Student: The target is a molybdenum cofactor oxidoreductase dimerisation domain-containing protein from Nocardioides: MMTDAGLPQPSGCQPLDPRVAIDTAVEAREGRMCVLRGTACVHDATVAIVEVSTDGGESWHEATLTGPNEPAGPVEWEHPWVPEAPGVHTLLARATDSRGRRHDVGRDRLRVSRA

The starting nanobody is: QVQLVESGGGLVQAGGSLRLSCAVSGRTSSTYLAGWFRQAPGKEREFVATIFWNSGTALYADSVKGRFTISRDTAKNMVFLQMNSLKIEDTALYYCAVLPDPNRPYLVDPSEYDYWGQGTQVTVSS

In silico complex, binder last:
Amino acid sequence: MMTDAGLPQPSGCQPLDPRVAIDTAVEAREGRMCVLRGTACVHDATVAIVEVSTDGGESWHEATLTGPNEPAGPVEWEHPWVPEAPGVHTLLARATDSRGRRHDVGRDRLRVSRA
Amino acid sequence: QVQLVESGGGLVQAGGSLRLSCAVSGRTSSTYLAGWFRQAPGKEREFVATIFWNSGTALYADSVKGRFTISRDTAKNMVFLQMNSLKIEDTALYYCAVLPDPNRPYLVDPSEYDYWGQGTQVTVSS
Repeated sequence: MMTDAGLPQPSGCQPLDPRVAIDTAVEAREGRMCVLRGTACVHDATVAIVEVSTDGGESWHEATLTGPNEPAGPVEWEHPWVPEAPGVHTLLARATDSRGRRHDVGRDRLRVSRA
Repeated sequence: QVQLVESGGGLVQAGGSLRLSCAVSGRTSSTYLAGWFRQAPGKEREFVATIFWNSGTALYADSVKGRFTISRDTAKNMVFLQMNSLKIEDTALYYCAVLPDPNRPYLVDPSEYDYWGQGTQVTVSS
């Protein structure tokens, strides 16, 4: 990504990036462990917690932060999960930063195949 | 009806330590966050620390980071605040509070917490 001055942009969160993103390029099968992954971006604070829902927001579970945790850098997270039903699942992820602010929820869908 | 009872406050010299306890009792409701707030005379109630009940992940106000530690005992439904290296400006009435709703937007704002204790006084002398 280039700045408007034509210089290479350093690695990190861009102003328009989603604050929380879920990586749905993963295969999921009923009854087998699937590791959900993604990132969270907070420009002016570190990430305190990322929470993931696999049931459309009815329940939330803490993900593990798996990389550097710096302001303006993407913070990677993962959440192991064993799907209990086949079909399309609504996945949500949200981040709370070190100042206690909650950021926009990342949302995506994931198809779980039959066992 | 959820009830919160703080204890452990008192008079302590600057540089000293004190441990606050909060017993949470009453009918079952989920606990998402439990925290400590404080209010000095003539000032607004301010955030001190809060803990995610299930994981134990904690958030701290900048003024207390490195000196205070929040913890909880989920089996006994208790929340604790270990206060070290106390300063005169830590003098305040300290409140325990619980936020049961995981969907509140501002997790360090006292207006988001539904249940409150009566407070325990901490006085730090020189």

Every structure and binding outcome here is predicted, and none is measured.

What does Y32L/L59I do, numbering the nanobody sequentially?

Tutor: It is predicted to bind far more weakly than the starting design. The binder's Tyr32, in CDR1, hydrogen-bonds to target Glu51 and Arg102, while its Leu59, in CDR2, rests against target Ser98. Leucine cannot make those hydrogen bonds, which may matter, but the mutant has no reliable placement to inspect.

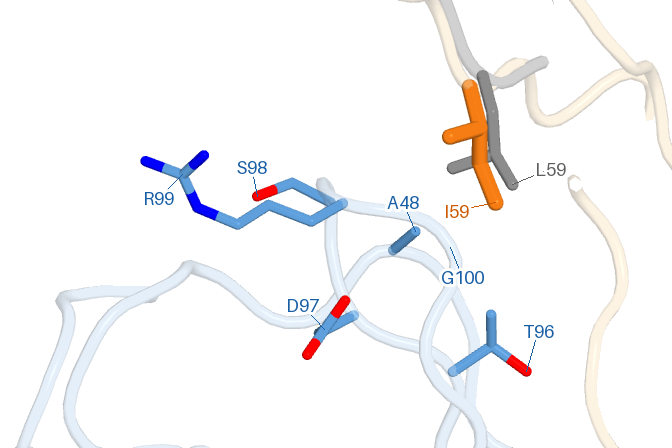
L59I near target Ser98, with the old side chain gray, the new one orange and target residues blue. Only one of the repeated predictions is pictured each time, with dashes for its possible hydrogen bonds; some don't hold up in repeat predictions, and the text doesn't count them.

Student: What about S55A/T57I/L107G/V108T?

Tutor: It scores below the start. The binder's Ile57 settles against target Ala48 and Ile49, but its Ala55 cannot keep serine's hydrogen bond to target Glu62. In CDR3, Gly107 gives up leucine's packing against target Thr96 and Arg102, and two other hydrogen bonds disappear. The losses probably outweigh the gain.

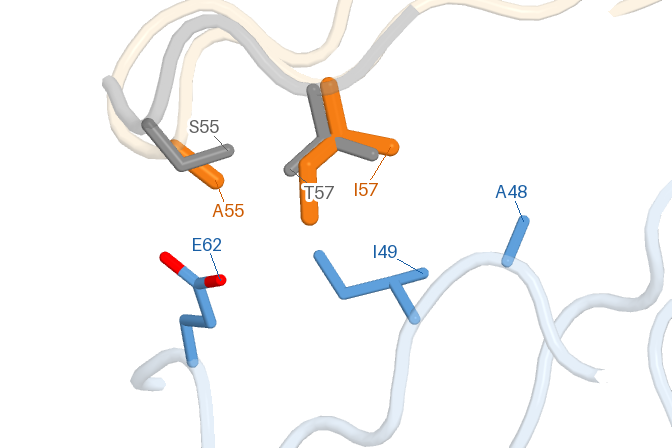
T57I and S55A beside target Ala48, Ile49 and Glu62.

Student: And N54R/T57V, both in CDR2?

Tutor: Predicted binding is improved, making this the best design so far. The binder's Val57 packs against target Ala48, which threonine only grazed, so a nonpolar side chain may suit that spot. Its Arg54 merely brushes target Trp60 and His61. Both replacements carry forward, with their contributions unseparated.

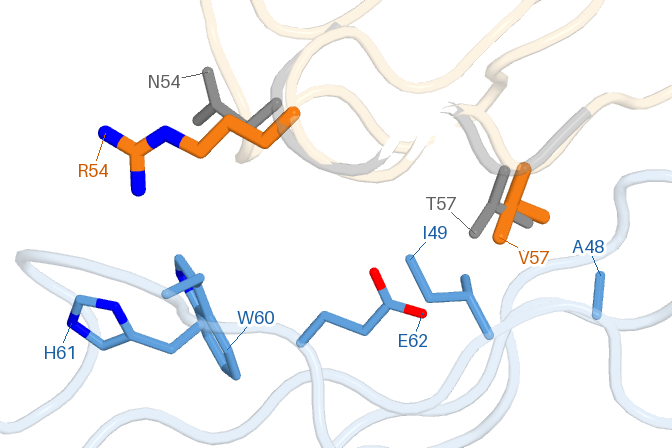
T57V and N54R with target Ala48, Trp60 and His61.

Student: How does Y32R/R54N/L59W/R104G fare?

Tutor: It scores far below the best design so far, with no dependable pose. It removes the binder's Tyr32 hydrogen bonds and puts bulky tryptophan where leucine meets target Ser98 and Gly100. Arginine at binder position 32 might also be repelled by target Arg94 and Arg102, but four replacements obscure the cause.

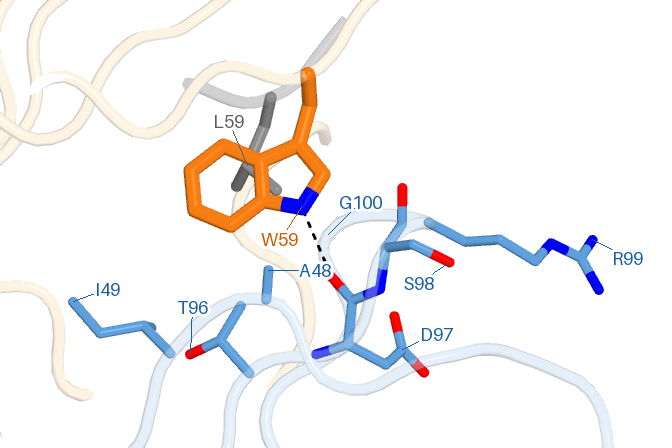
L59W near target Ser98 and Gly100.

Student: What happens with Y32D/L107P?

Tutor: The pair is predicted to diminish binding sharply, and the placement becomes uncertain. The binder's Asp32 would bring a negative charge near target Glu51. Its Pro107 would constrain CDR3 and remove the leucine lying against target Arg102.

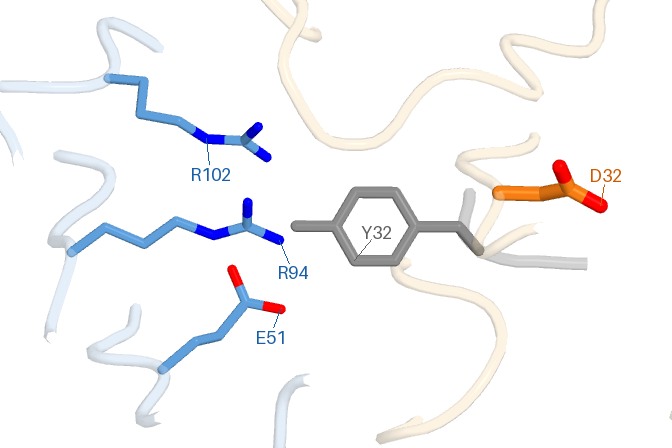
Y32D with target Glu51, Arg94 and Arg102.

Student: And V57W/N103D?

Tutor: Predicted binding is greatly reduced, and no convincing pose emerges. Tryptophan may be too large for valine's place against target Ala48. The binder's Asn103 hydrogen-bonds to target Trp60 and Arg94, an arrangement aspartate could disturb.

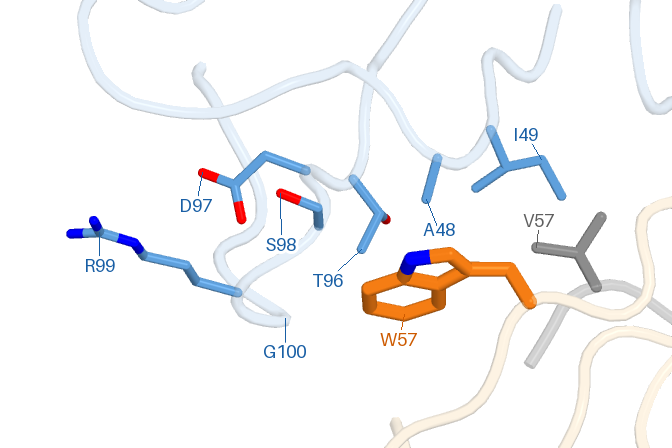
V57W near target Ala48 and Ile49.

Student: What does V57T/Y106F do?

Tutor: This mutant is predicted to bind more weakly. The binder's Thr57 trades packing against target Ala48 for a hydrogen bond to target Glu62, and binder Asp62 loses its salt bridge with target Arg99. Binder position 106 makes no lasting contact either way, which hints that valine is preferable at 57.

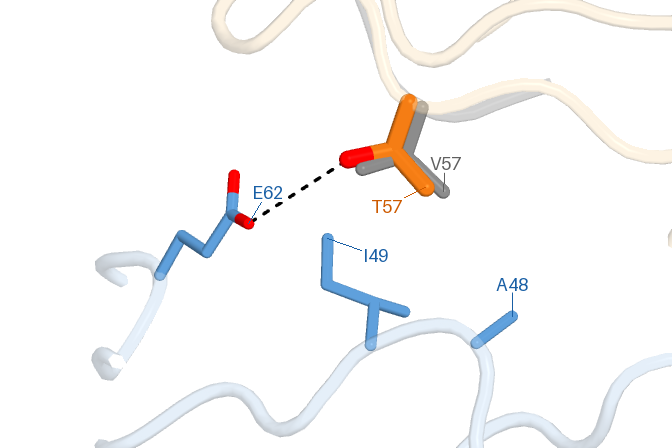
V57T beside target Ala48, Ile49 and Glu62.

Student: How about P105R/Y106N/L107F/V108T, all in CDR3?

Tutor: It is predicted to boost binding and becomes the best design so far. Where proline hardly reached the target, Arg105 forms a salt bridge with target Asp104 and a backbone-to-backbone hydrogen bond with target Arg102. The binder's Phe107 extends leucine's packing from target Arg102 to Thr96 and Gly100, also bonding backbone to backbone with that glycine. Its Asn106 and Thr108 make only glancing contacts. The gains plausibly outweigh polar contacts lost with target Glu62, Arg94 and Arg99.

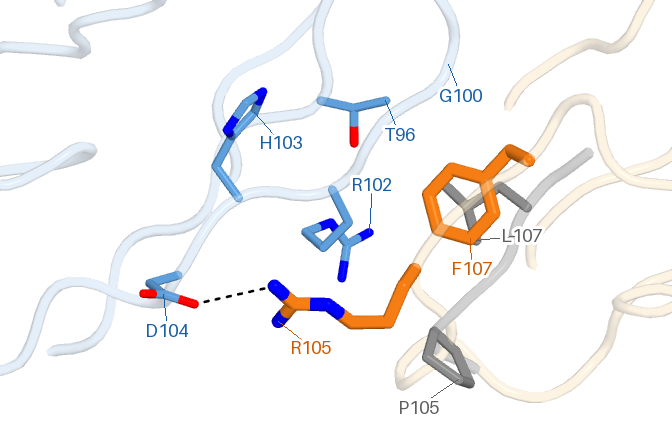
L107F and P105R with target Thr96, Gly100, Arg102 and Asp104.

Student: And R54E/R104Y?

Tutor: It scores far below the best design so far. The binder's Tyr104 hydrogen-bonds to target Thr96 and lies against target Arg102, while its Glu54 makes no stable contact. Despite other gains, binder Tyr32 loses its bond to target Arg102 and its packing against target Glu51, and binder Phe52 leaves target Thr96. The new tyrosine may compete with more valuable contacts.

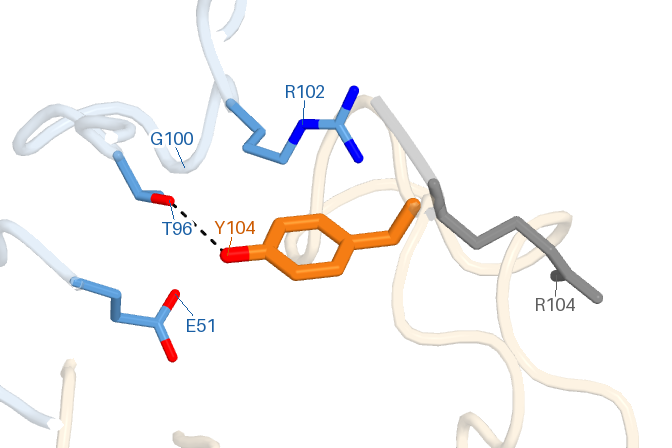
R104Y near target Glu51, Thr96 and Arg102.

Student: What comes of Y32A/F107A?

Tutor: Predicted binding falls steeply, leaving no trustworthy pose. A methyl group can reproduce neither tyrosine's hydrogen bonds to target Glu51 and Arg102 nor phenylalanine's broad packing. Either missing ring could be responsible.

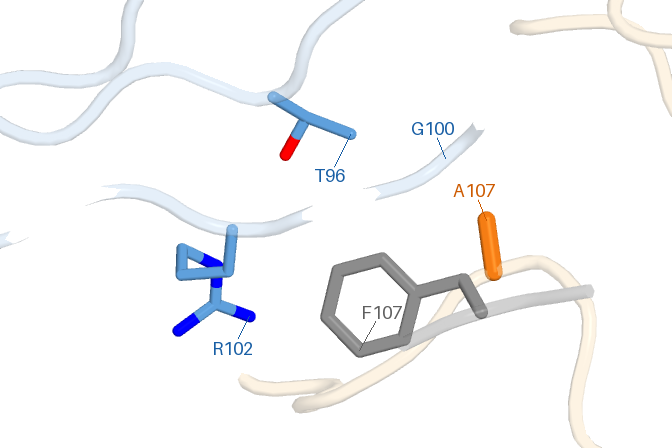
F107A with target Thr96, Gly100 and Arg102.

Student: What about Y32W/F52Y?

Tutor: It is predicted to bind far more weakly and cannot be placed reliably. Keeping rings appears insufficient. Tryptophan changes the shape and removes the hydroxyl at binder position 32, while Tyr52 adds a polar group where CDR2 rests against target Ile49 and Thr96.

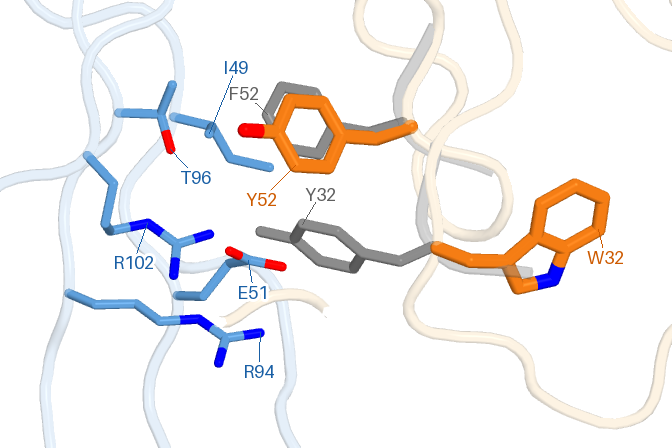
F52Y and Y32W laid onto the earlier design's pose, near target Ile49, Glu51, Thr96 and Arg102.

Student: And L59E/N106Y?

Tutor: Predicted binding is much reduced, with the pose unresolved. Glutamate puts a charge where the binder's Leu59 packs against target Ser98, which may be costly. Tyrosine adds bulk where its Asn106 skims target Arg99 and Gly100, and could also contribute.

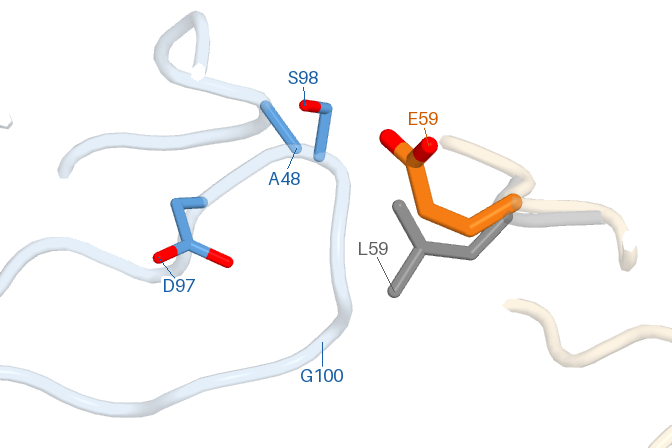
L59E laid onto the earlier design's pose, near target Asp97 and Ser98.

Student: How does Y32N/L59D compare?

Tutor: It scores far below the best design so far. The binder's Asn32 keeps none of tyrosine's contacts, and its Asp59 only grazes target Ser98 and Arg99. The pose shifts, gaining CDR2 contacts but breaking CDR3's backbone pairing with target Gly100 and Arg102. One or both original residues may therefore help orient the nanobody.

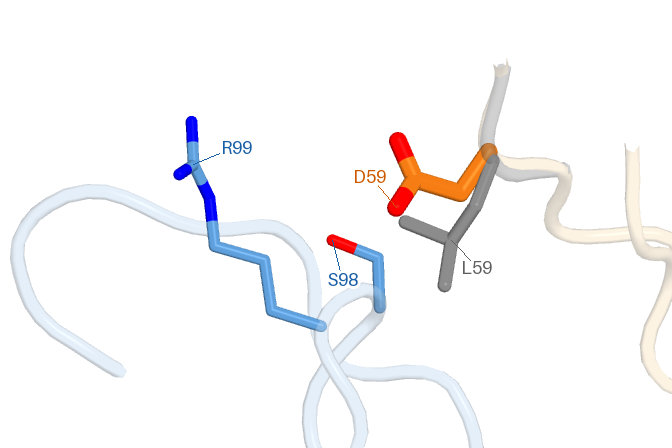
L59D near target Ser98 and Arg99, with the old binder laid onto the new pose.

Student: What does N106Y/T108V do?

Tutor: Restoring these starting residues is predicted to diminish binding greatly. Both positions touch the target only lightly before and after, around Arg99 and Gly100, and neighboring binder residues even gain hydrogen bonds. The contacts do not explain this result.

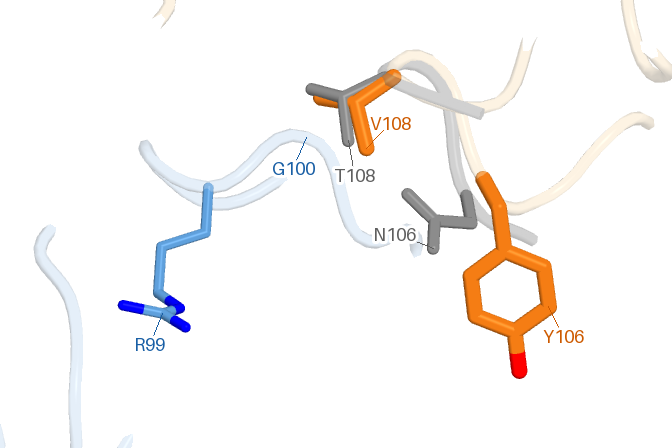
T108V and N106Y beside target Arg99 and Gly100.

Student: And P100V/P102D?

Tutor: This mutant is predicted to bind more tightly, and both replacements stay. In CDR3, Asp102 retains proline's backbone hydrogen bond to target Arg102 and adds packing and a salt bridge with target Arg94. Charge pairing is a likely reason, although the binder's Val100, which makes no lasting contact, could alter the loop's shape.

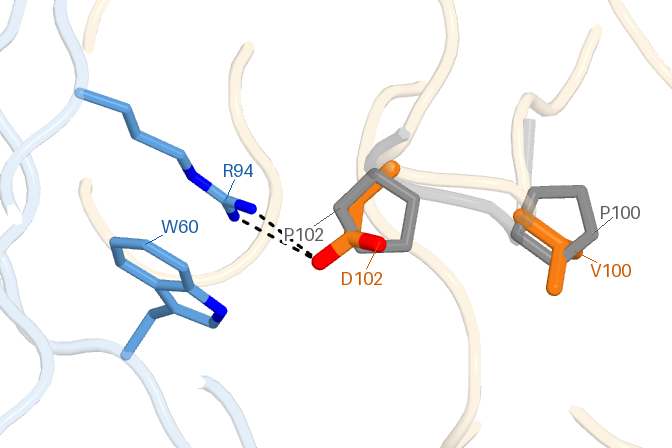
P102D and P100V with target Trp60 and Arg94.

Student: Which design is best overall?

Tutor: That one, which scores far above the start and has a confidently predicted interface. It carries N54R/T57V/P100V/P102D/P105R/Y106N/L107F/V108T: QVQLVESGGGLVQAGGSLRLSCAVSGRTSSTYLAGWFRQAPGKEREFVATIFWRSGVALYADSVKGRFTISRDTAKNMVFLQMNSLKIEDTALYYCAVLVDDNRRNFTDPSEYDYWGQGTQVTVSS

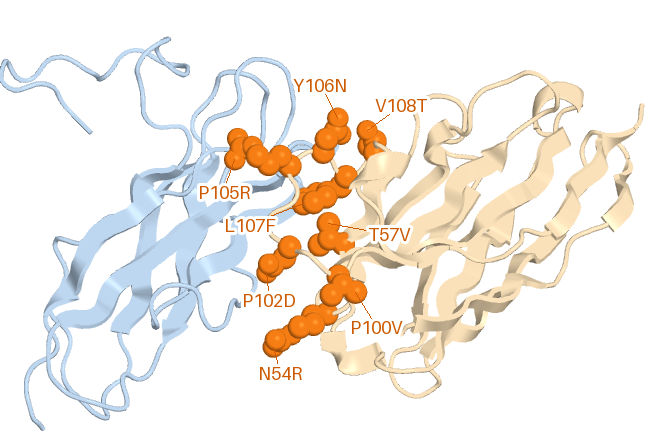
The final complex, with the target pale blue, the binder pale orange and side chains differing from the start as orange spheres.

Student: What does this target want from a binder?

Tutor: The predictions favor tyrosine at binder position 32, hydrogen-bonding to target Glu51 and Arg102. They favor nonpolar packing in CDR2, with Phe52, Val57 and Leu59 covering target Ala48, Ile49, Thr96 and Ser98. In CDR3, they favor an acid at 102 facing target Arg94, a base at 105 facing target Asp104, and phenylalanine at 107, along with backbone pairing to target Gly100 and Arg102.

They disfavor replacing the binder's Tyr32, putting acids at 59 or tryptophan at 57 or 59, shrinking 107, and reverting Asn106 and Thr108 together. Every mutant combines replacements, so each single-position preference remains an inference.